The target was a plasmid stabilization protein from Sphingomonas. Its binding site lay mostly on helices, where exposed hydrophobic side chains sat among charged ones.

Target sequence: MKLVWTGRARTDLDRVWLFLAERDIALADGVTREIQLRCDRLVEFPRIAPTVTRDIRQWSMPNIGYVVTYTIDGDQIRIRRVHHAQEDRERA

Starting nanobody (VHH) sequence: QVQLVESGGGSVQAGGSLRLSCAASGRTIDDYRVAWFRQAPGKERENVAVIFRSADLKYYAESVKGRFTISRDNAKNTVYLQMNSLKPEDTAVYYCAAQDSLGYRPLYVGGMDYWGQGTQVTVSS

Predicted complex (target, then binder):
């Protein structure tokens, strides 16, 4: 399996970094790095997250407060969106 | 791989302006997150500004916000730092650095893949 970041997902990560960097640049770096490292694990466990609609999977990362949306397209795992859990759920 | 060359440094009186350039060769600069760092004598190198792969996304350190503008010219494969209203505390060696946008490594010194040689900026009072 190959991990691919869509252009929108890469922009989402940059926006996460910018939001956090207003408070602390080291925090921004640490959180965005952790999100990327967790997504790398999908190569080993592509179906770890449940589907939310048809082929779209949503993977919650509650310890850092972010959610990743991805699809499995053939041998590719495509990261589609990254957003804060509050935005995606009731507490958003 | 990409090679980065800074230029445009020099001496200027407080309140003056300088424009730094970071010319890239080997690869297209718009595939990278590009940052300007600076290091004053006896201090750690610090992030000054970042331009992301999407050129409308930019970061500025609080100490330079409103005075410095980062930009990219893809046709010239060059990133610029326009420095206005310069202060003596802006005196430092300024470095251009780049990291592959796919890597998503920290935007601090240890996370950068490529560095320029640095250019001196001196602001006298």
């Amino acid at each position: 399996m190959k991990l691919v970041w869509t252009g929108r997902a890469r922009t989402d990560l940059d926006r996460v970094w910018l939001f956090l960097a207003e408070r602390d640049i080291a925090l921004a770096d640490g959180v965005t790095r952790e999100i990327q490292l967790r997504c790398d694990r999908l190569v080993e466990f592509p179906r770890i997250a449940p589907t939310v609609t048809r082929d779209i999977r949503q993977w919650s990362m509650p310890n850092i407060g972010y959610v990743v949306t991805y699809t499995i397209d053939g041998d590719q795992i495509r990261i589609r969106r990254v957003h804060h859990a509050q935005e995606d759920r009731e507490r958003a | 791989q990409v090679q980065l060359v800074e230029s445009g440094g020099g001496s200027v009186q407080a309140g003056g302006s300088l424009r730094l350039s970071c010319a890239a060769s080997g690869r297209t600069i718009d595939d990278y997150r590009v940052a300007w760092f600076r290091q004053a004598p006896g201090k750690e190198r610090e992030n000054v500004a970042v331009i992301f792969r999407s050129a409308d996304l930019k970061y500025y350190a609080e100490s330079v916000k409103g005075r410095f503008t980062i930009s990219r010219d893809n046709a010239k494969n060059t990133v610029y730092l326009q420095m206005n209203s310069l202060k003596p505390e802006d005196t430092a060696v300024y470095y251009c650095a780049a990291q592959d946008s796919l890597g998503y490594r920290p935007l601090y010194v240890g996370g950068m893949d490529y560095w320029g040689q640095g250019t001196q900026v001196t602001v006298s009072s």

Residues were numbered sequentially along each chain, not by an antibody scheme. All structures and binding effects were computed, not measured.

In the starting model, the binder's CDR2 residues Phe52, Leu57 and Tyr59 covered the patch around target Trp17 and Leu18. CDR3 reached from target Arg10 across Trp17 to Asp29 and Gln36, and binder Arg33 in CDR1 formed a salt bridge with target Asp14. This design was the first baseline, and mutations were carried forward only when a variant improved on the baseline.

## Variant 1: F52Q+L107M

For F52Q+L107M, predicted binding worsened. Binder Phe52 had rested against target Asp14, Trp17 and Leu18, while Leu107 in CDR3 had touched Trp17 and made a backbone hydrogen bond to target Asp29. The variant could not be placed reliably. Polar glutamine may have suited the hydrophobic patch poorly, although neither mutation was tested alone.

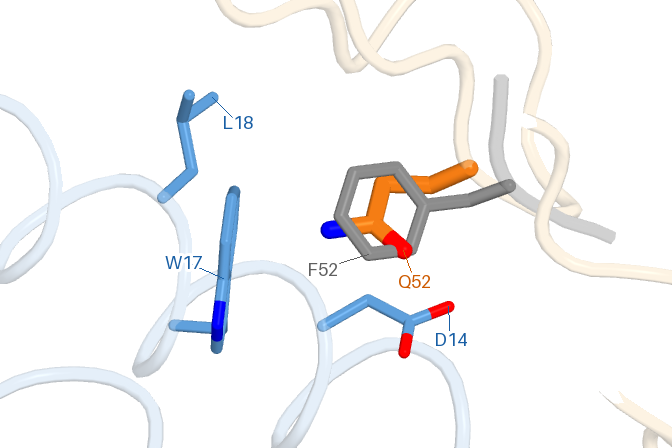
F52Q beside target Asp14, Trp17 and Leu18, with the old side chain in gray, the new one in orange and target residues in blue. Dashes in these pictures mark polar contacts in a single prediction; the text follows the consensus of the predictions, so the two can differ.

## Variant 2: F52N+P106H

The likely effect of F52N+P106H was weaker modeled binding. No dependable arrangement emerged. Asparagine again removed the aromatic ring at binder position 52, while histidine replaced a CDR3 proline that had lain against target Asp29 and Arg33 and may have stiffened the loop.

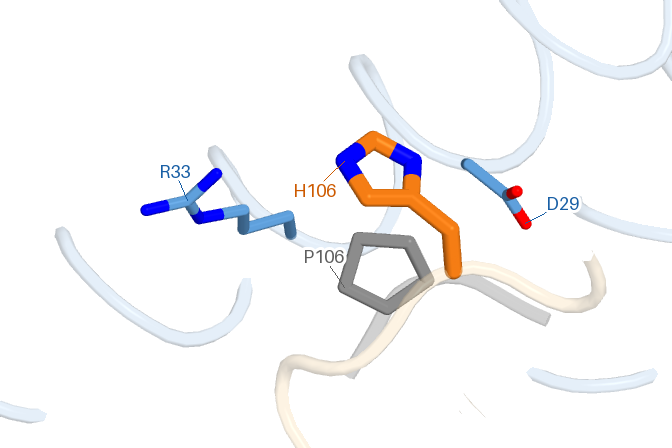
P106H near target Asp29 and Arg33.

## Variant 3: R53K+Y104E

When R53K+Y104E was modeled, the complex was about as stable as before, so the baseline stayed. Binder Lys53 lacked the arginine's contact with target Arg10, and Glu104 only grazed target Leu3, whereas tyrosine had met Leu13 and Gln36. CDR3 also lost contacts with target Asp29. Relief of repulsion near Arg10 may have offset these losses.

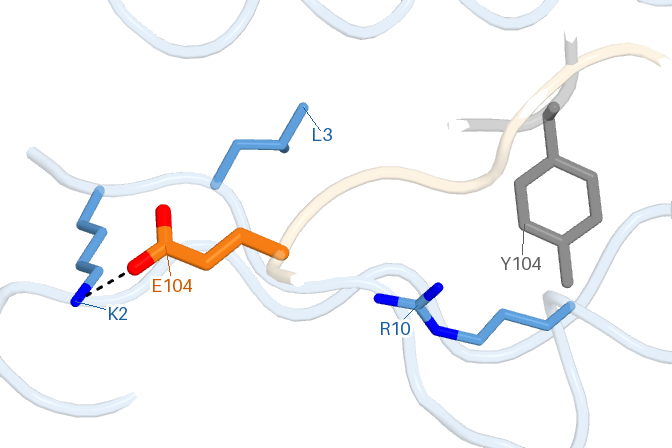
Y104E with target Lys2, Leu3 and Arg10, the old binder superimposed on the new pose.

## Variant 4: F52E+L102K+Y104W+L107P

With F52E+L102K+Y104W+L107P in place, predicted binding was far weaker than for the baseline. The binder's position became uncertain. In the old arrangement, Glu52 would have faced target Asp14 and Lys102 target Arg10, both pairing like charges. Tryptophan added bulk at 104, and proline at 107 could not donate a backbone hydrogen bond.

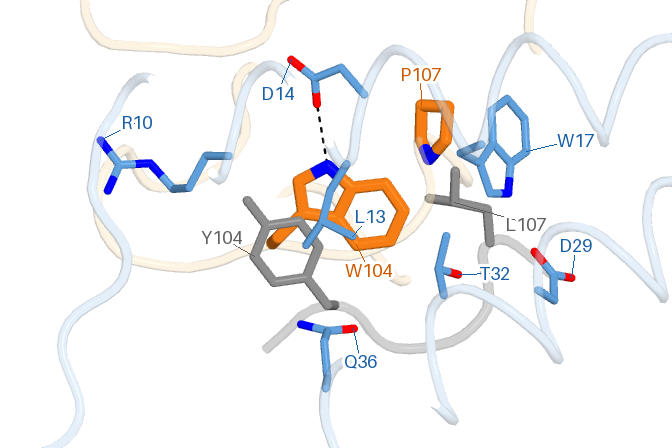
Y104W+L107P among target Leu13, Trp17, Asp29 and Gln36.

## Variant 5: Y59L+L102I

In terms of predicted binding, Y59L+L102I was a step backward. Binder Leu59 kept target Trp17 but exchanged Ala21 and Ile25 for Leu18, and Ile102 reached target Trp5 as well as Arg10. Binder Tyr104 and Pro106 lost contacts, which, with leucine's shorter reach, may have outweighed the gains.

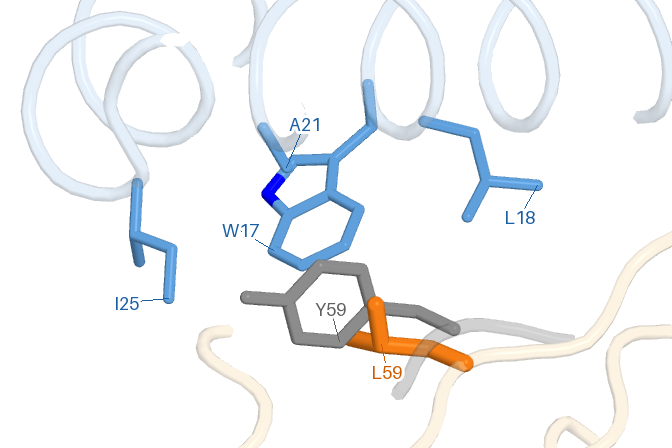
Y59L beside target Trp17, Leu18, Ala21 and Ile25.

## Variant 6: L57Y+Y59V

Per the model, L57Y+Y59V probably impaired recognition severely. The new contacts could not be determined. Binder Leu57 had fitted against target Arg15 and Leu18, where tyrosine may have been awkward, and valine was perhaps too short to replace Tyr59 across target Trp17, Ala21 and Ile25.

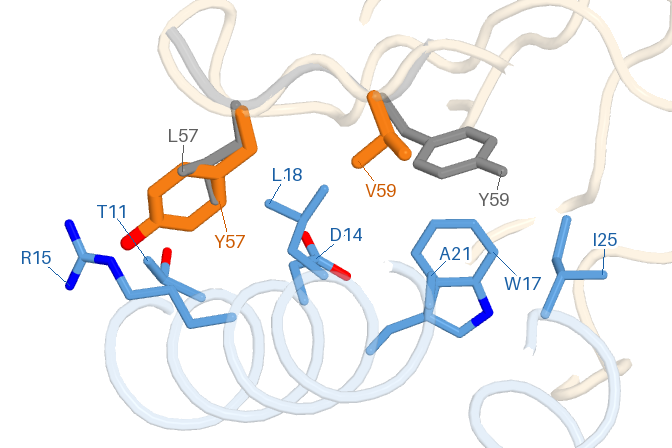
L57Y+Y59V superimposed on the earlier pose, with target Arg15, Trp17, Leu18 and Ile25.

## Variant 7: L102P+R105A

For L102P+R105A, predicted binding improved greatly, and this became the baseline. Binder Pro102 kept target Arg10 and added Trp5. Ala105 settled against target Asp29, whereas arginine had found no lasting partner.

The binder shifted, bringing Pro106 onto target Trp17 and Leu107 onto target Ile25, at the cost of some contacts made by Tyr59, Tyr104 and Pro106. A stiffer, less bulky CDR3 may have seated better, but the mutations' contributions were not separated.

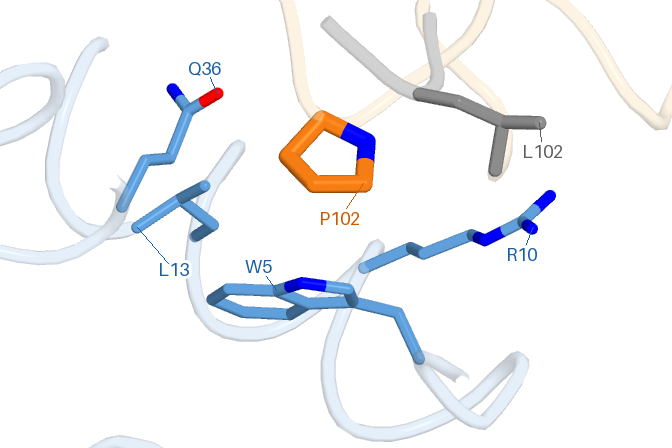
L102P with target Trp5, Arg10, Leu13 and Gln36.

## Variant 8: P102M+Y104Q

The expected effect of P102M+Y104Q was much weaker binding. Binder Gln104 met target Gln36, where tyrosine had only skimmed the target, but Met102 lost target Trp5. The binder moved, and its residues 105 to 107 gave up their recent gains, consistent with proline having organized the loop.

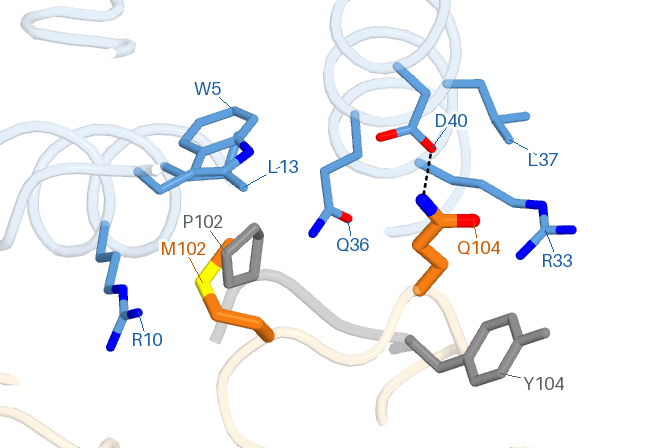
P102M+Y104Q near target Trp5, Arg10, Arg33 and Gln36.

## Variant 9: S101Q+A105N

When S101Q+A105N was modeled, the complex was strongly destabilized. Binder residue 101 remained peripheral, brushing target Gln36 instead of Arg10. Asn105 stayed against target Asp29 and even added a hydrogen bond to it. The contacts did not explain the loss.

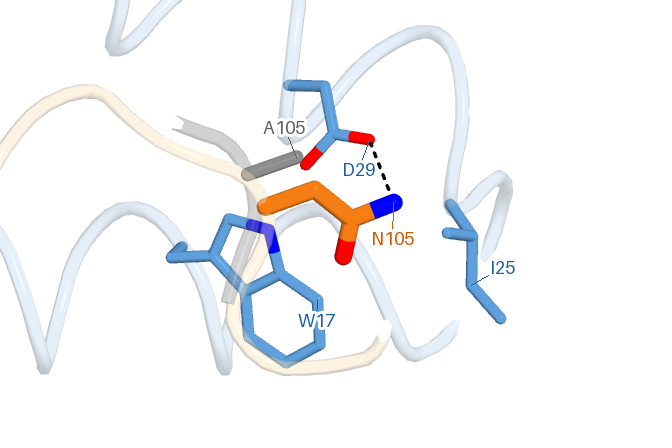
A105N beside target Trp17, Ile25 and Asp29.

## Variant 10: D100S+P102H+Y104K+L107F

With D100S+P102H+Y104K+L107F in place, computed binding fell far below the baseline. Binder Asp100 had formed a salt bridge with target Arg10, but in the shifted complex Ser100, His102 and Lys104 were all disengaged. Phe107 retained target Trp17 without Ile25. This broad retreat of CDR3 plausibly caused the decline.

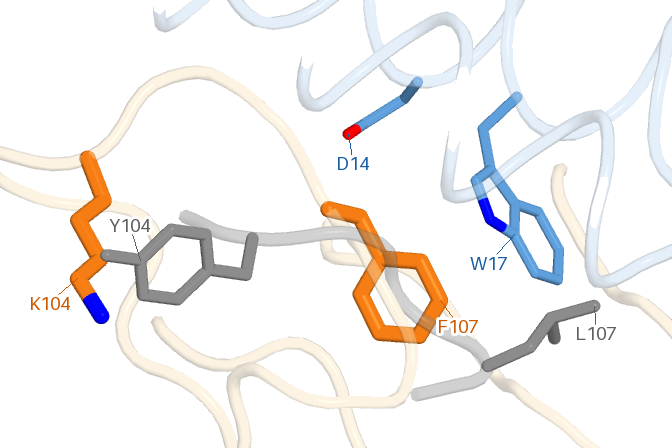
Y104K+L107F with target Asp14 and Trp17, the old binder superimposed on the new pose.

## Variant 11: L57I+K58G

In predicted binding, L57I+K58G was a large step backward. Binder Ile57 held target Leu18 but lost Arg15, and Gly58 lost lysine's faint touch on Leu18. Binder Pro102 gained target Leu13. Isoleucine's different branching and glycine's flexibility may have loosened CDR2.

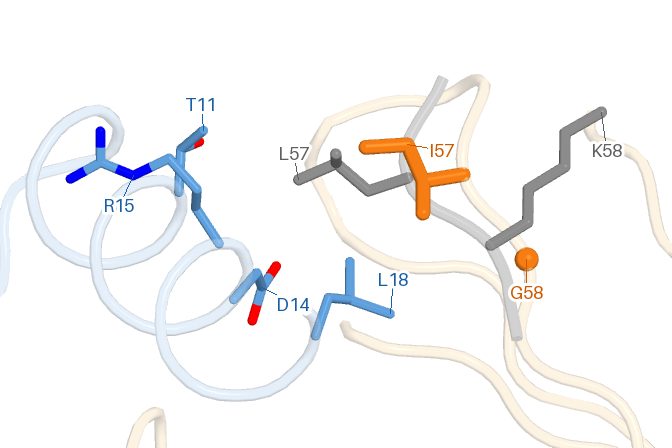
L57I+K58G near target Arg15 and Leu18.

## Variant 12: Y59H+A105K

Per the model, Y59H+A105K probably damaged recognition badly. Binder His59 kept target Trp17 and added Leu18, but Lys105 left target Asp29 and scarcely reached Gln36. Despite gains elsewhere, CDR3 lost contacts with target Trp5, Trp17 and Ile25. Like the original arginine, lysine may have been too long to let the loop seat.

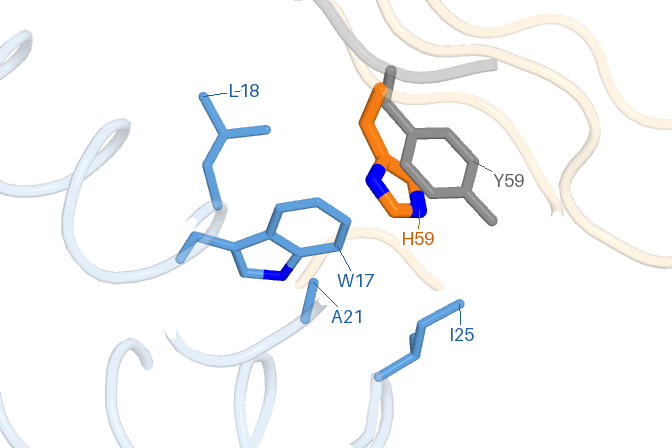
Y59H beside target Trp17, Leu18, Ala21 and Ile25.

## Variant 13: D30E+S54D+D100L+S101G

For D30E+S54D+D100L+S101G, predicted binding improved, and all four mutations entered the baseline. Binder Ser54 had only grazed target Thr11, whereas Asp54 formed a salt bridge with target Arg15. Leu100 gave up the bridge to target Arg10, Gly101 stayed marginal, and Glu30 remained off the interface. Binder Arg53 moved from target Arg10 to hydrogen-bond with the Gly7 backbone. The new charge pair was a plausible, unproven source of the gain.

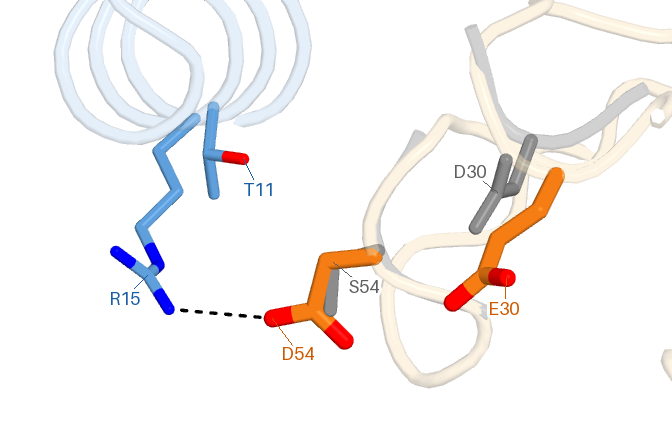
D30E+S54D with target Thr11 and Arg15.

## Variant 14: R33T+A105G

The likely effect of R33T+A105G was much weaker modeled binding. Binder Thr33 lost the salt bridge to target Asp14, which binder Arg53 took over, leaving target Gly7. Gly105 hardly reached target Asp29, although binder Tyr108 gained a hydrogen bond there. Smaller side chains may have left the interface underfilled or CDR3 too mobile.

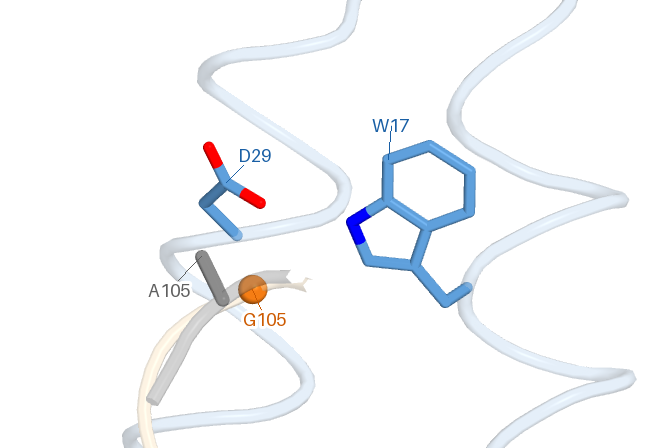
A105G near target Trp17 and Asp29.

## Variant 15: L57Y+L107Y

When L57Y+L107Y was modeled, the complex was greatly destabilized. Both tyrosines kept the leucines' partners, and Tyr107 added a hydrogen bond to target Asp29. However, binder Asp54 lost its bridge to target Arg15, and Ala105 parted from Asp29, suggesting that the larger rings displaced their neighbors.

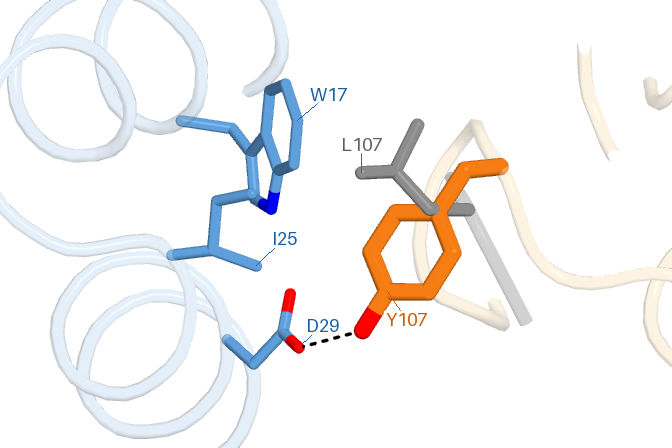
L107Y beside target Trp17, Ile25 and Asp29.

## Variant 16: F52H+R53Y+L57F+Y59W

With F52H+R53Y+L57F+Y59W in place, predicted binding was far weaker than for the baseline. The model gave no trustworthy placement. The replaced CDR2 residues had lined the target from Gly7 to Leu18, and added bulk or the more polar ring at 52 may have spoiled that fit.

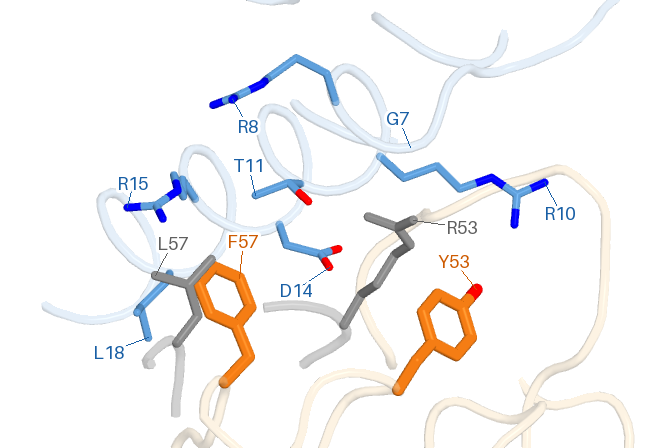
R53Y+L57F with target Gly7, Arg10, Arg15 and Leu18.

## Variant 17: R33V+G103I

In terms of predicted binding, R33V+G103I was an improvement, and it was kept. Binder Ile103 preserved glycine's backbone hydrogen bond to target Gln36 and added a side chain nestled among target Leu13, Asp14, Trp17 and Thr32. Val33 surrendered the Asp14 salt bridge to binder Arg53, which left target Gly7, and Ala105 lost target Asp29. Because the same salt-bridge handover had occurred in variant 14, the new hydrophobic packing seemed the likelier benefit, though it was not isolated.

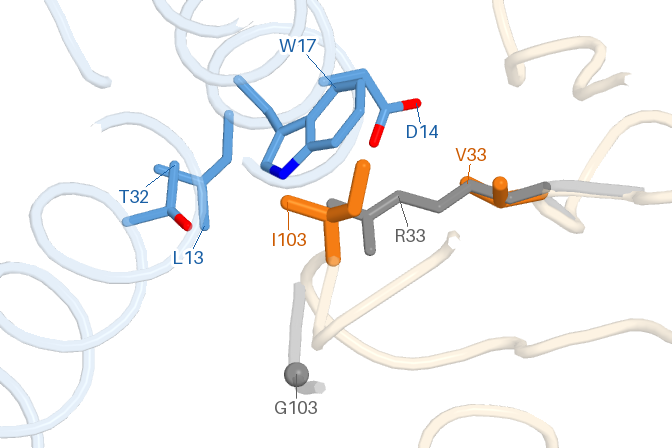
R33V+G103I with target Leu13, Asp14, Trp17 and Thr32, the old binder superimposed on the new pose.

## Final design

Variant 17 was the best overall, carrying D30E+R33V+S54D+D100L+S101G+L102P+G103I+R105A. Its interface was modeled with confidence, and its predicted binding was far better than at the start.

Final sequence: QVQLVESGGGSVQAGGSLRLSCAASGRTIEDYVVAWFRQAPGKERENVAVIFRDADLKYYAESVKGRFTISRDNAKNTVYLQMNSLKPEDTAVYYCAAQLGPIYAPLYVGGMDYWGQGTQVTVSS

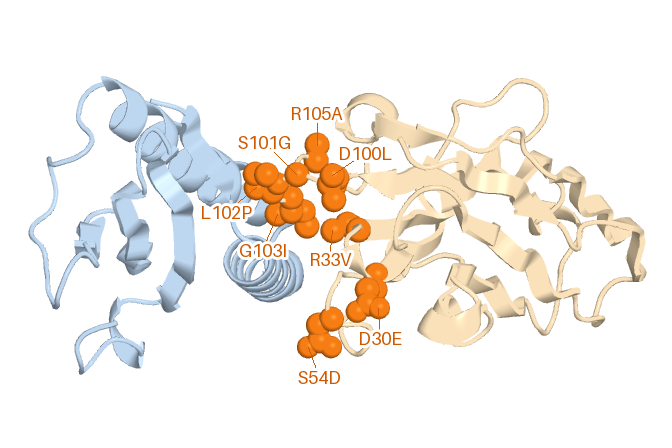
The final complex, with the target in pale blue, the binder in pale orange and side chains that differ from the start as orange spheres.

## What the predictions favored

The predictions favored hydrophobic cover over target Trp17, Leu18 and Ile25, supplied by aromatic Phe52 and Tyr59 and aliphatic Leu57 and Leu107 on the binder. In CDR3, they favored proline at 102 against target Trp5, a branched hydrophobe at 103 beside target Leu13, small alanine at 105 and proline at 106 against Trp17.

Around this core, the preferred design paired binder Asp54 with target Arg15 and binder Arg53 with target Asp14, with backbone hydrogen bonds to target Arg10 and Gln36. The earlier salt bridges from binder positions 33 and 100 were dispensable in the right context.

The predictions disfavored variants with polar residues at 52, aromatic rings at 57 or 107, replacements for Tyr59, or long basic residues at 105, although each was changed alongside other positions. An extra hydrogen bond to target Asp29 was never enough to make a variant better.